# Side-chain chemistry at an antibody interface with ribosomal protein bL17

How can an antibody grip a surface where oily and charged side chains lie side by side? This site on bL17, a bacterial large ribosomal subunit protein, mixes leucine, methionine and tyrosine with arginine and glutamate across strands and loops. Covering it displaces water, so polar groups that become buried need new partners.

Target sequence: MRHRVKKVKLSRHAEHRNMLIRNLVTALLKHERITTTEAKAKAMRPWVDKVINWAKKGDLSSKRRVFAYLTEKQVAYKIIKEAPERYADRSSGFTRMYRLGPRRGDNAEMALIELVDAKVEAQEEA

Starting antibody Fv: VH: EVQLVQSGAEVKKPGESLKISCKGSGYTFTDYVIGWVRQMPGKGLEWMGIIYPSESYTRYSPSFQGQVTISADKSISTAYLQWSSLKASDTAMYYCARHKSPLQADTPLEYWGQGTLVTVSS VL: QSVLTQPPSVSGAPGQRVTISCTGSSSDSDDDYYVHWYQQLPGTAPKLLIYGDDKRPSGVPDRFSGSKSGTSASLAITGLQSEDEADYYCQSFDFKFAATVFGGGTKLTVL

Backbone model:
Amino acid sequence: MRHRVKKVKLSRHAEHRNMLIRNLVTALLKHERITTTEAKAKAMRPWVDKVINWAKKGDLSSKRRVFAYLTEKQVAYKIIKEAPERYADRSSGFTRMYRLGPRRGDNAEMALIELVDAKVEAQEEA
Amino acid sequence: EVQLVQSGAEVKKPGESLKISCKGSGYTFTDYVIGWVRQMPGKGLEWMGIIYPSESYTRYSPSFQGQVTISADKSISTAYLQWSSLKASDTAMYYCARHKSPLQADTPLEYWGQGTLVTVSS
Amino acid sequence: QSVLTQPPSVSGAPGQRVTISCTGSSSDSDDDYYVHWYQQLPGTAPKLLIYGDDKRPSGVPDRFSGSKSGTSASLAITGLQSEDEADYYCQSFDFKFAATVFGGGTKLTVL
């Protein structure tokens, strides 16, 4: 065995990955369109669906879940306000994903992920 | 052999609408991303935007967002570039081009149309 | 958003070697895009000349070559010929904005 993988390392890795996914979901809901690796985009899609469905339901426990998951309170307020009307006709499939191709260096497959009804924004500055 | 054939040159007045076309042949049209590129007289190449034809998904350069409409009719393997109200500053050569690899917008523009010259003068 | 800077012009005599630079302003810690090169002969559409930093499409002579180091890419033309007189553009992709970026172009004059 070249390396020993400890449960402590795996648990810390899982916590770090969970925080990365939470940040990506928050960024997507904030900007409505982001680029990331295809692997990360695929991993975040079910969480986007969960958060939007919590925001649609809108009861106290569901609102608490949205605020607990998202890393920015203003984004949580935005989606809780918007989701019941904005996504009234959907229960899943709130994102679209488009392949962009490999990035140089590590050849990671890149993807664009956006909300299915995203309006075009020129950039996501500050 | 892959070919992109564009519609012919246009002479227009400010305020008029225009829709120019780019017909792809020799490949499966919906498998590839099509880009539009502007070249003003004596100037360089400017990326305007792209379309993924299968879903009619578009991305625009910030400079062209809201200024033009990119669309496609996949039943006739044709992409379009459209203005609702032309300006004199829209006078330019317009190229369509296909990306090299299927559904990968970060690949080069491998095949180019011959260009459509649009002249807008009062 | 990335910016690609090219010299406005370069020149060389027949048989000489010339290089055209293409310098990006993207983040120093993130070299995540390829550079492609296009030749535009007078009165014609651009033609793909080099892709993926250093690869030649079929039919492009091997006297055309590309390289990239960090944010700086280079197109080299050896054995310069009069028919090489054209405009040359570099192009990259900005993953942050999912956008294609062209350099400003370089006019090559053969003396």

All structures and binding outcomes here are computed, and none has been tested by experiment. Residues are numbered sequentially along each chain, without an antibody numbering scheme. Each trial modifies the current lead, initially the starting design.

## Heavy-chain leucine 103 to asparagine

Leu103 in CDR-H3 grazes target Arg99. Does asparagine here tend to improve or spoil binding?

It is predicted to do neither, and the current lead stays. The variant's pose is uncertain, but the leucine seems to contribute little.

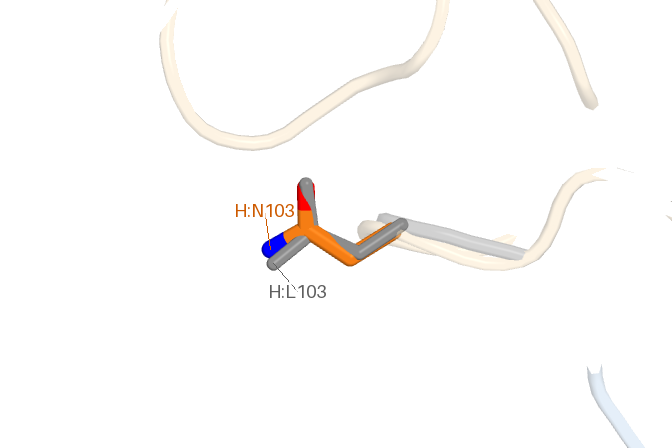
Heavy-chain leucine 103 to asparagine, with no target residue near enough to draw; close-ups show old side chains gray, new ones orange and target residues blue. These views use one predicted model apiece and draw its polar contacts as dashes; some don't hold up in repeat predictions, and the text doesn't count them.

## Light-chain tyrosine 33 to arginine

Tyr33 in CDR-L1 only brushes target Arg104. What is the likely effect of arginine?

Likely a gain in predicted binding, and the substitution is carried forward. The new arginine also just skims target Arg104, so direct contacts do not explain the gain.

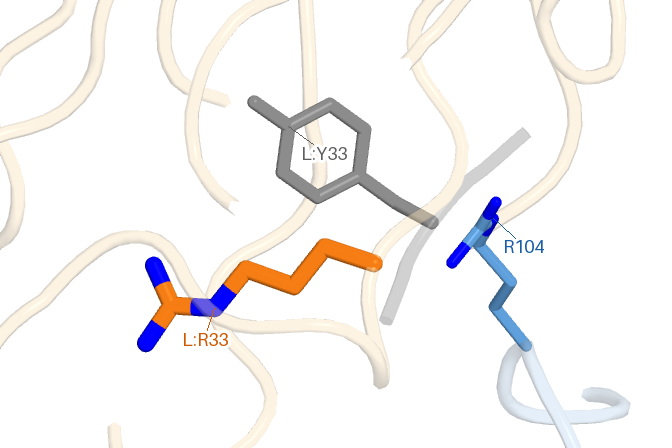
Light-chain tyrosine 33 to arginine, with target Arg104.

## Light-chain lysine 96 to serine

Lys96 in CDR-L3 makes marginal contact with target Thr35. Would the serine variant be a stronger or a weaker candidate?

Weaker, the prediction suggests, so lysine stays. No reliable pose emerges, and so faint an original contact leaves the cause unclear.

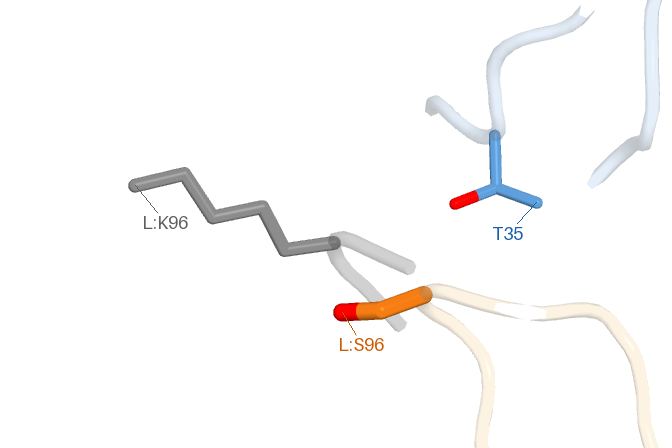
Light-chain lysine 96 to serine, with target Thr35.

## Light-chain aspartate 32 to glycine

Asp32 in CDR-L1 rests against target Arg103 and shares a backbone-to-backbone hydrogen bond with target Arg104. How does the glycine variant compare with the current lead?

It is predicted to underperform badly and is set aside. Its pose is unresolved. Glycine could make the same backbone bond, but its flexibility may loosen the loop, and a negative charge near the target's arginines is lost.

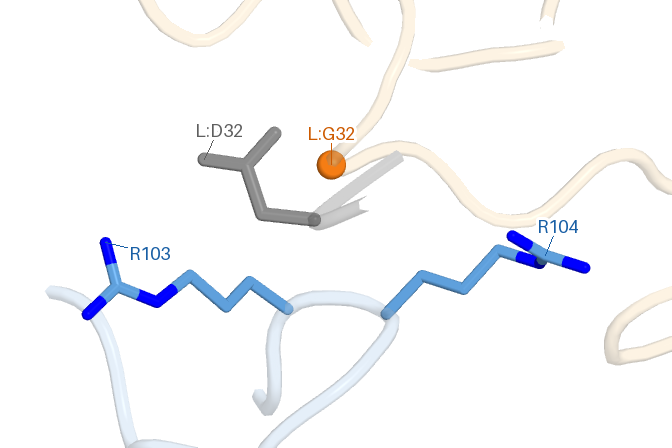
Light-chain aspartate 32 to glycine, with target Arg103 and Arg104.

## Heavy-chain tyrosine 57 to asparagine

Tyr57 in CDR-H2 lies against target Tyr98, Leu112 and Glu114, and hydrogen-bonds to that glutamate. How does asparagine look for binding?

Very poor: predicted binding deteriorates sharply, and tyrosine stays. The variant cannot be placed reliably. Asparagine is probably too short and polar to replace the ring's packing.

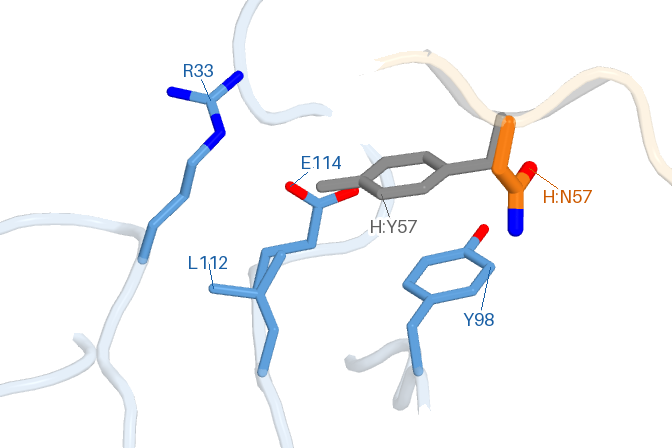
Heavy-chain tyrosine 57 to asparagine, overlaid on the current lead's pose, with target Tyr98, Leu112 and Glu114.

## Heavy-chain tyrosine 52 to phenylalanine

Tyr52 in CDR-H2 contacts target Tyr98 and hydrogen-bonds to the backbone of target Arg99. Is complex formation favoured or disfavoured by phenylalanine?

Disfavoured, as modelled, so the current lead stands. The new geometry is uncertain, but phenylalanine lacks only the hydroxyl, which suggests that the hydrogen bond matters.

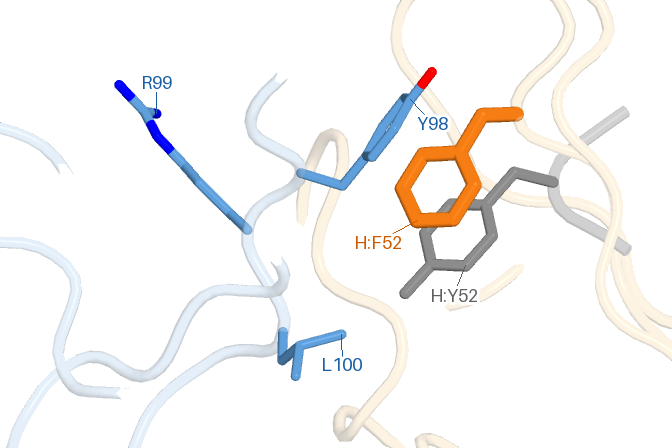
Heavy-chain tyrosine 52 to phenylalanine, with target Tyr98, Arg99 and Leu100.

## Heavy-chain tyrosine 57 to methionine

Tyr57 spans target Tyr98 and Leu112 while hydrogen-bonding to Glu114. Does methionine tend to improve or spoil binding?

It tends to spoil predicted binding and is not kept. No dependable pose is available. Methionine may preserve some hydrophobic contact, which would explain a milder loss than with asparagine, but it has neither ring nor hydroxyl.

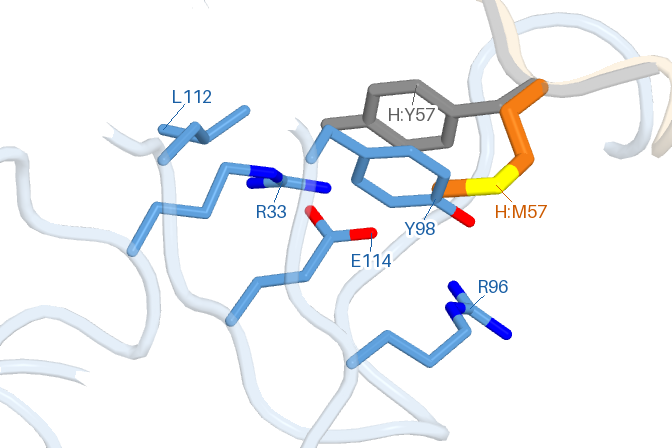
Heavy-chain tyrosine 57 to methionine, overlaid on the current lead's pose, with target Tyr98, Leu112 and Glu114.

## Heavy-chain leucine 103 to asparagine, alongside light-chain Arg33

In the current lead, heavy-chain Leu103 lightly touches target Arg99 and Leu100. What is the likely effect of asparagine in this background?

A gain in binding is predicted, and this variant becomes the current lead. Asn103 keeps the same glancing contacts, which do not explain the gain. The substitution is neutral without light-chain Arg33, so its effect may depend on context.

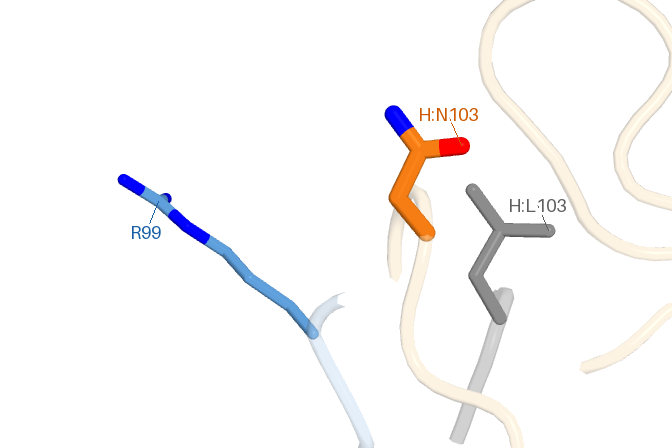
Heavy-chain leucine 103 to asparagine, with target Arg99.

## Heavy-chain tyrosine 57 to proline

Tyr57 still meets target Tyr98, Leu112 and Glu114. Would proline make a stronger or a weaker candidate?

Much weaker, by prediction, and tyrosine remains. The complex has no trustworthy pose. Proline removes the aromatic ring and hydroxyl and may also distort the CDR-H2 backbone.

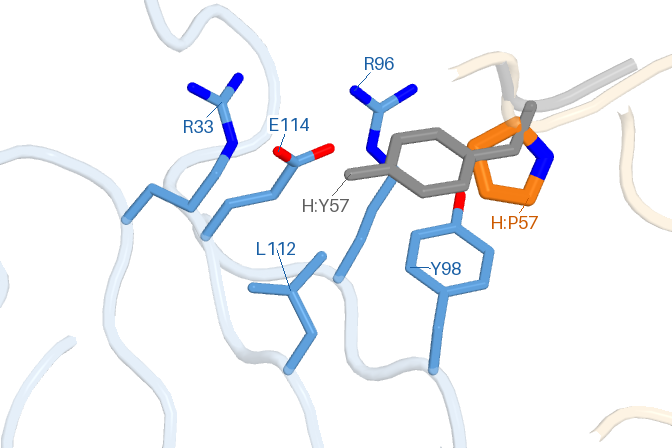
Heavy-chain tyrosine 57 to proline, overlaid on the current lead's pose, with target Tyr98, Leu112 and Glu114.

## Heavy-chain alanine 105 to phenylalanine

The backbone of Ala105 in CDR-H3 hydrogen-bonds to that of target Leu100. How does the phenylalanine variant measure up to the current lead?

It is expected to fall far short and is dropped. Its placement is uncertain, but such closely paired backbones probably leave little room for a bulky ring.

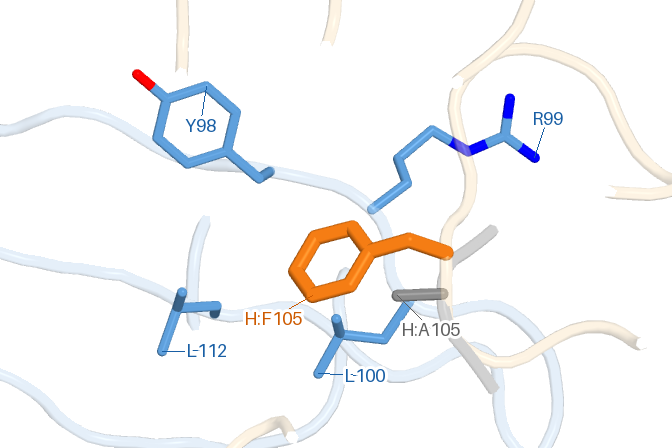
Heavy-chain alanine 105 to phenylalanine, with target Tyr98, Arg99, Leu100 and Leu112.

## Heavy-chain tyrosine 57 to isoleucine

Tyr57 offers its ring to target Tyr98 and Leu112 and a hydrogen bond to Glu114. How does isoleucine look?

Poor, with a large drop in computed binding, so tyrosine stays. No clear pose results. Together with methionine, this suggests that hydrophobicity alone cannot replace a flat ring with a polar tip.

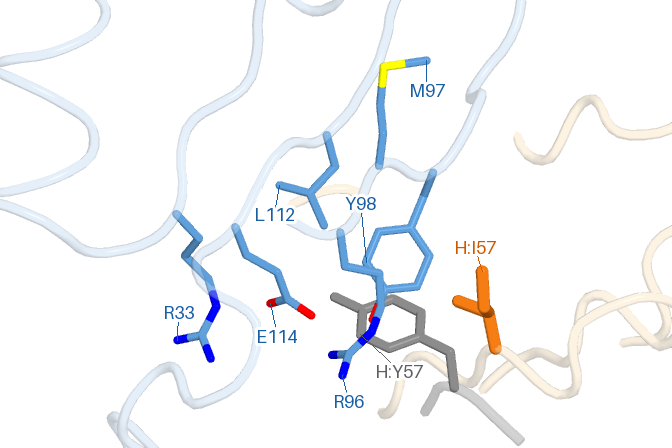
Heavy-chain tyrosine 57 to isoleucine, with target Tyr98, Leu112 and Glu114.

## Heavy-chain aspartate 106 to alanine

Asp106 in CDR-H3 sits against target Leu100 and Gly101, hydrogen-bonding backbone to backbone with the leucine. Does alanine favour or disfavour complex formation?

It strongly favours it in the prediction and joins the current lead. Ala106 keeps the backbone bond and the Leu100 packing, while the Gly101 contact goes. A methyl group probably suits the leucine better than a carboxylate, which is costly to strip of water.

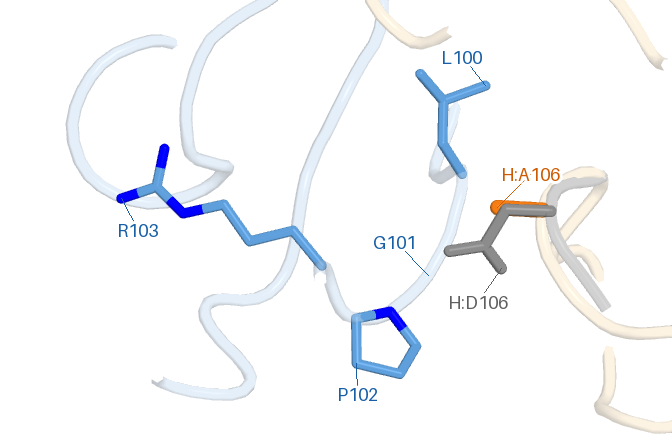
Heavy-chain aspartate 106 to alanine, with target Leu100, Gly101, Pro102 and Arg103.

## Light-chain phenylalanine 95 to threonine

Phe95 in CDR-L3 nestles among target Leu100, Arg103 and Met110, and its backbone hydrogen-bonds to target Thr35. What is the likely effect of threonine?

Likely a large loss in modelled binding, so phenylalanine stays. The backbone bond survives, but the packing disappears, as does a hydrogen bond from heavy-chain Gln104 to target Glu109. The ring seems both to cover this patch and to support CDR-H3.

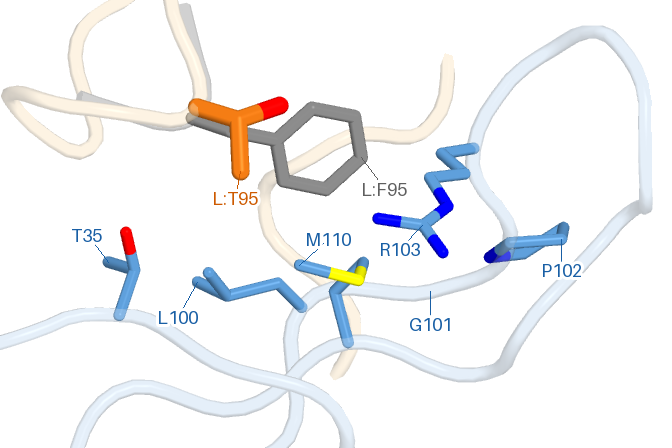
Light-chain phenylalanine 95 to threonine, with target Thr35, Leu100, Arg103 and Met110.

## Light-chain alanine 99 to valine

Ala99 in CDR-L3 has no persistent target contact. Would the valine variant be stronger or weaker?

Neither; it is predicted to be equivalent, and alanine stays. Valine makes no lasting contact either. Heavy-chain Arg59 and light-chain Ala98 lose touch with target Leu112, and Arg59 loses its salt bridge to target Glu121, suggesting that these contacts are dispensable here.

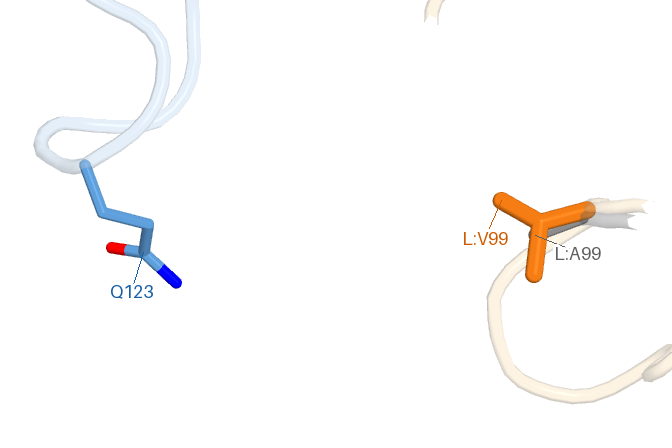
Light-chain alanine 99 to valine, with target Gln123.

## Light-chain phenylalanine 95 to asparagine

The Phe95 ring covers target Leu100, Arg103 and Met110. How does the asparagine variant compare with the current lead?

It is predicted to underperform and is not kept. Like threonine, it retains the backbone bond to target Thr35 but loses the packing and the bond between heavy-chain Gln104 and target Glu109. This again points to the ring, though the contacts do not explain the milder loss.

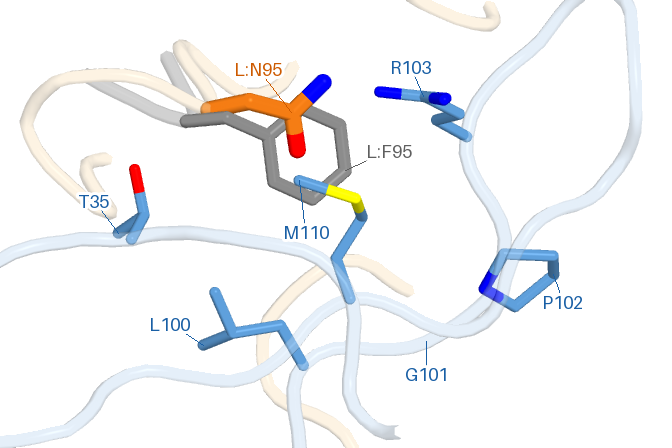
Light-chain phenylalanine 95 to asparagine, with target Thr35, Leu100, Arg103 and Met110.

## Heavy-chain glutamine 104 to isoleucine

Gln104 in CDR-H3 lies along target Leu100 and Gly101 and hydrogen-bonds to target Glu109. How does isoleucine look for binding?

Very poor: computed binding falls steeply, and glutamine stays. Isoleucine keeps the packing but loses the hydrogen bond, probably leaving the glutamate short of a partner.

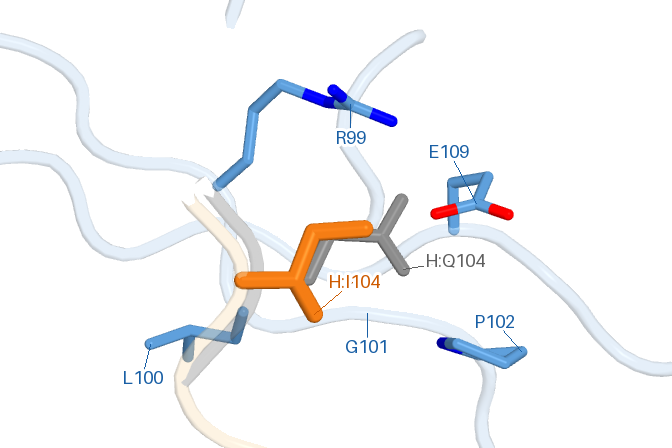
Heavy-chain glutamine 104 to isoleucine, with target Leu100, Gly101 and Glu109.

## Light-chain alanine 98 to tryptophan

Ala98 in CDR-L3 touches target Leu112. Is complex formation favoured or disfavoured by tryptophan?

Strongly disfavoured, as modelled, so alanine stays. Tryptophan contacts target Arg33, Ile34, Thr35 and Leu112 and hydrogen-bonds to Thr35, against which light-chain Phe95 now also rests. These added contacts do not explain the loss, though the bulky ring may strain the fit.

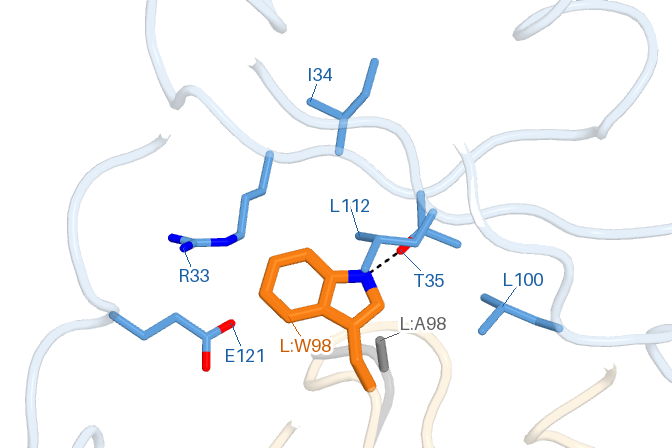
Light-chain alanine 98 to tryptophan, with target Arg33, Ile34, Thr35 and Leu112.

## The overall best design

The best design combines light-chain tyrosine 33 to arginine, heavy-chain leucine 103 to asparagine and heavy-chain aspartate 106 to alanine. Its predicted binding is far better than the starting design's, and its interface is modelled with confidence.

Final sequence: VH: EVQLVQSGAEVKKPGESLKISCKGSGYTFTDYVIGWVRQMPGKGLEWMGIIYPSESYTRYSPSFQGQVTISADKSISTAYLQWSSLKASDTAMYYCARHKSPNQAATPLEYWGQGTLVTVSS VL: QSVLTQPPSVSGAPGQRVTISCTGSSSDSDDDRYVHWYQQLPGTAPKLLIYGDDKRPSGVPDRFSGSKSGTSASLAITGLQSEDEADYYCQSFDFKFAATVFGGGTKLTVL

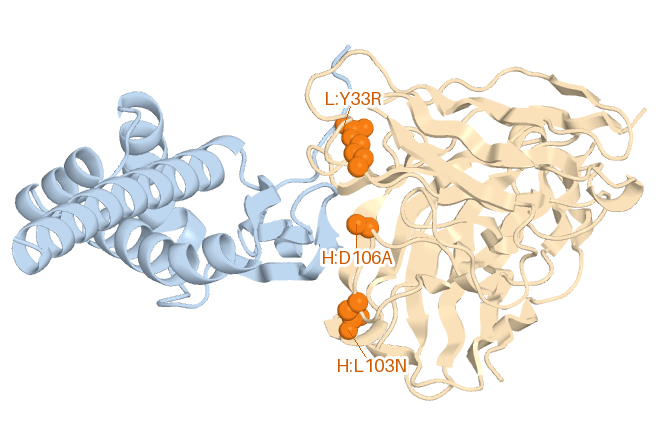
The whole final complex, with the target pale blue, the binder pale orange and side chains that differ from the start as orange spheres.

## What bL17 wants from a binder

The predictions favour a close fit around target Leu100. Heavy-chain positions 105 and 106 pair with its backbone, and alanine suits both. Light-chain position 95 does best with an aromatic ring over the same leucine, and heavy-chain position 104 with a hydrogen-bond donor, glutamine, that reaches target Glu109.

Around target Tyr98, they favour tyrosine at heavy-chain positions 52 and 57, combining ring packing with hydrogen bonding. Near target Arg104, they favour light-chain Asp32. Light-chain Arg33 and, alongside it, heavy-chain Asn103 help from the fringe for reasons that remain unclear.

The predictions argue against bulky rings at heavy-chain 105 or light-chain 98, a carboxylate at heavy-chain 106, glycine at light-chain 32 and serine at light-chain 96. Touching more of the target does not by itself improve predicted binding.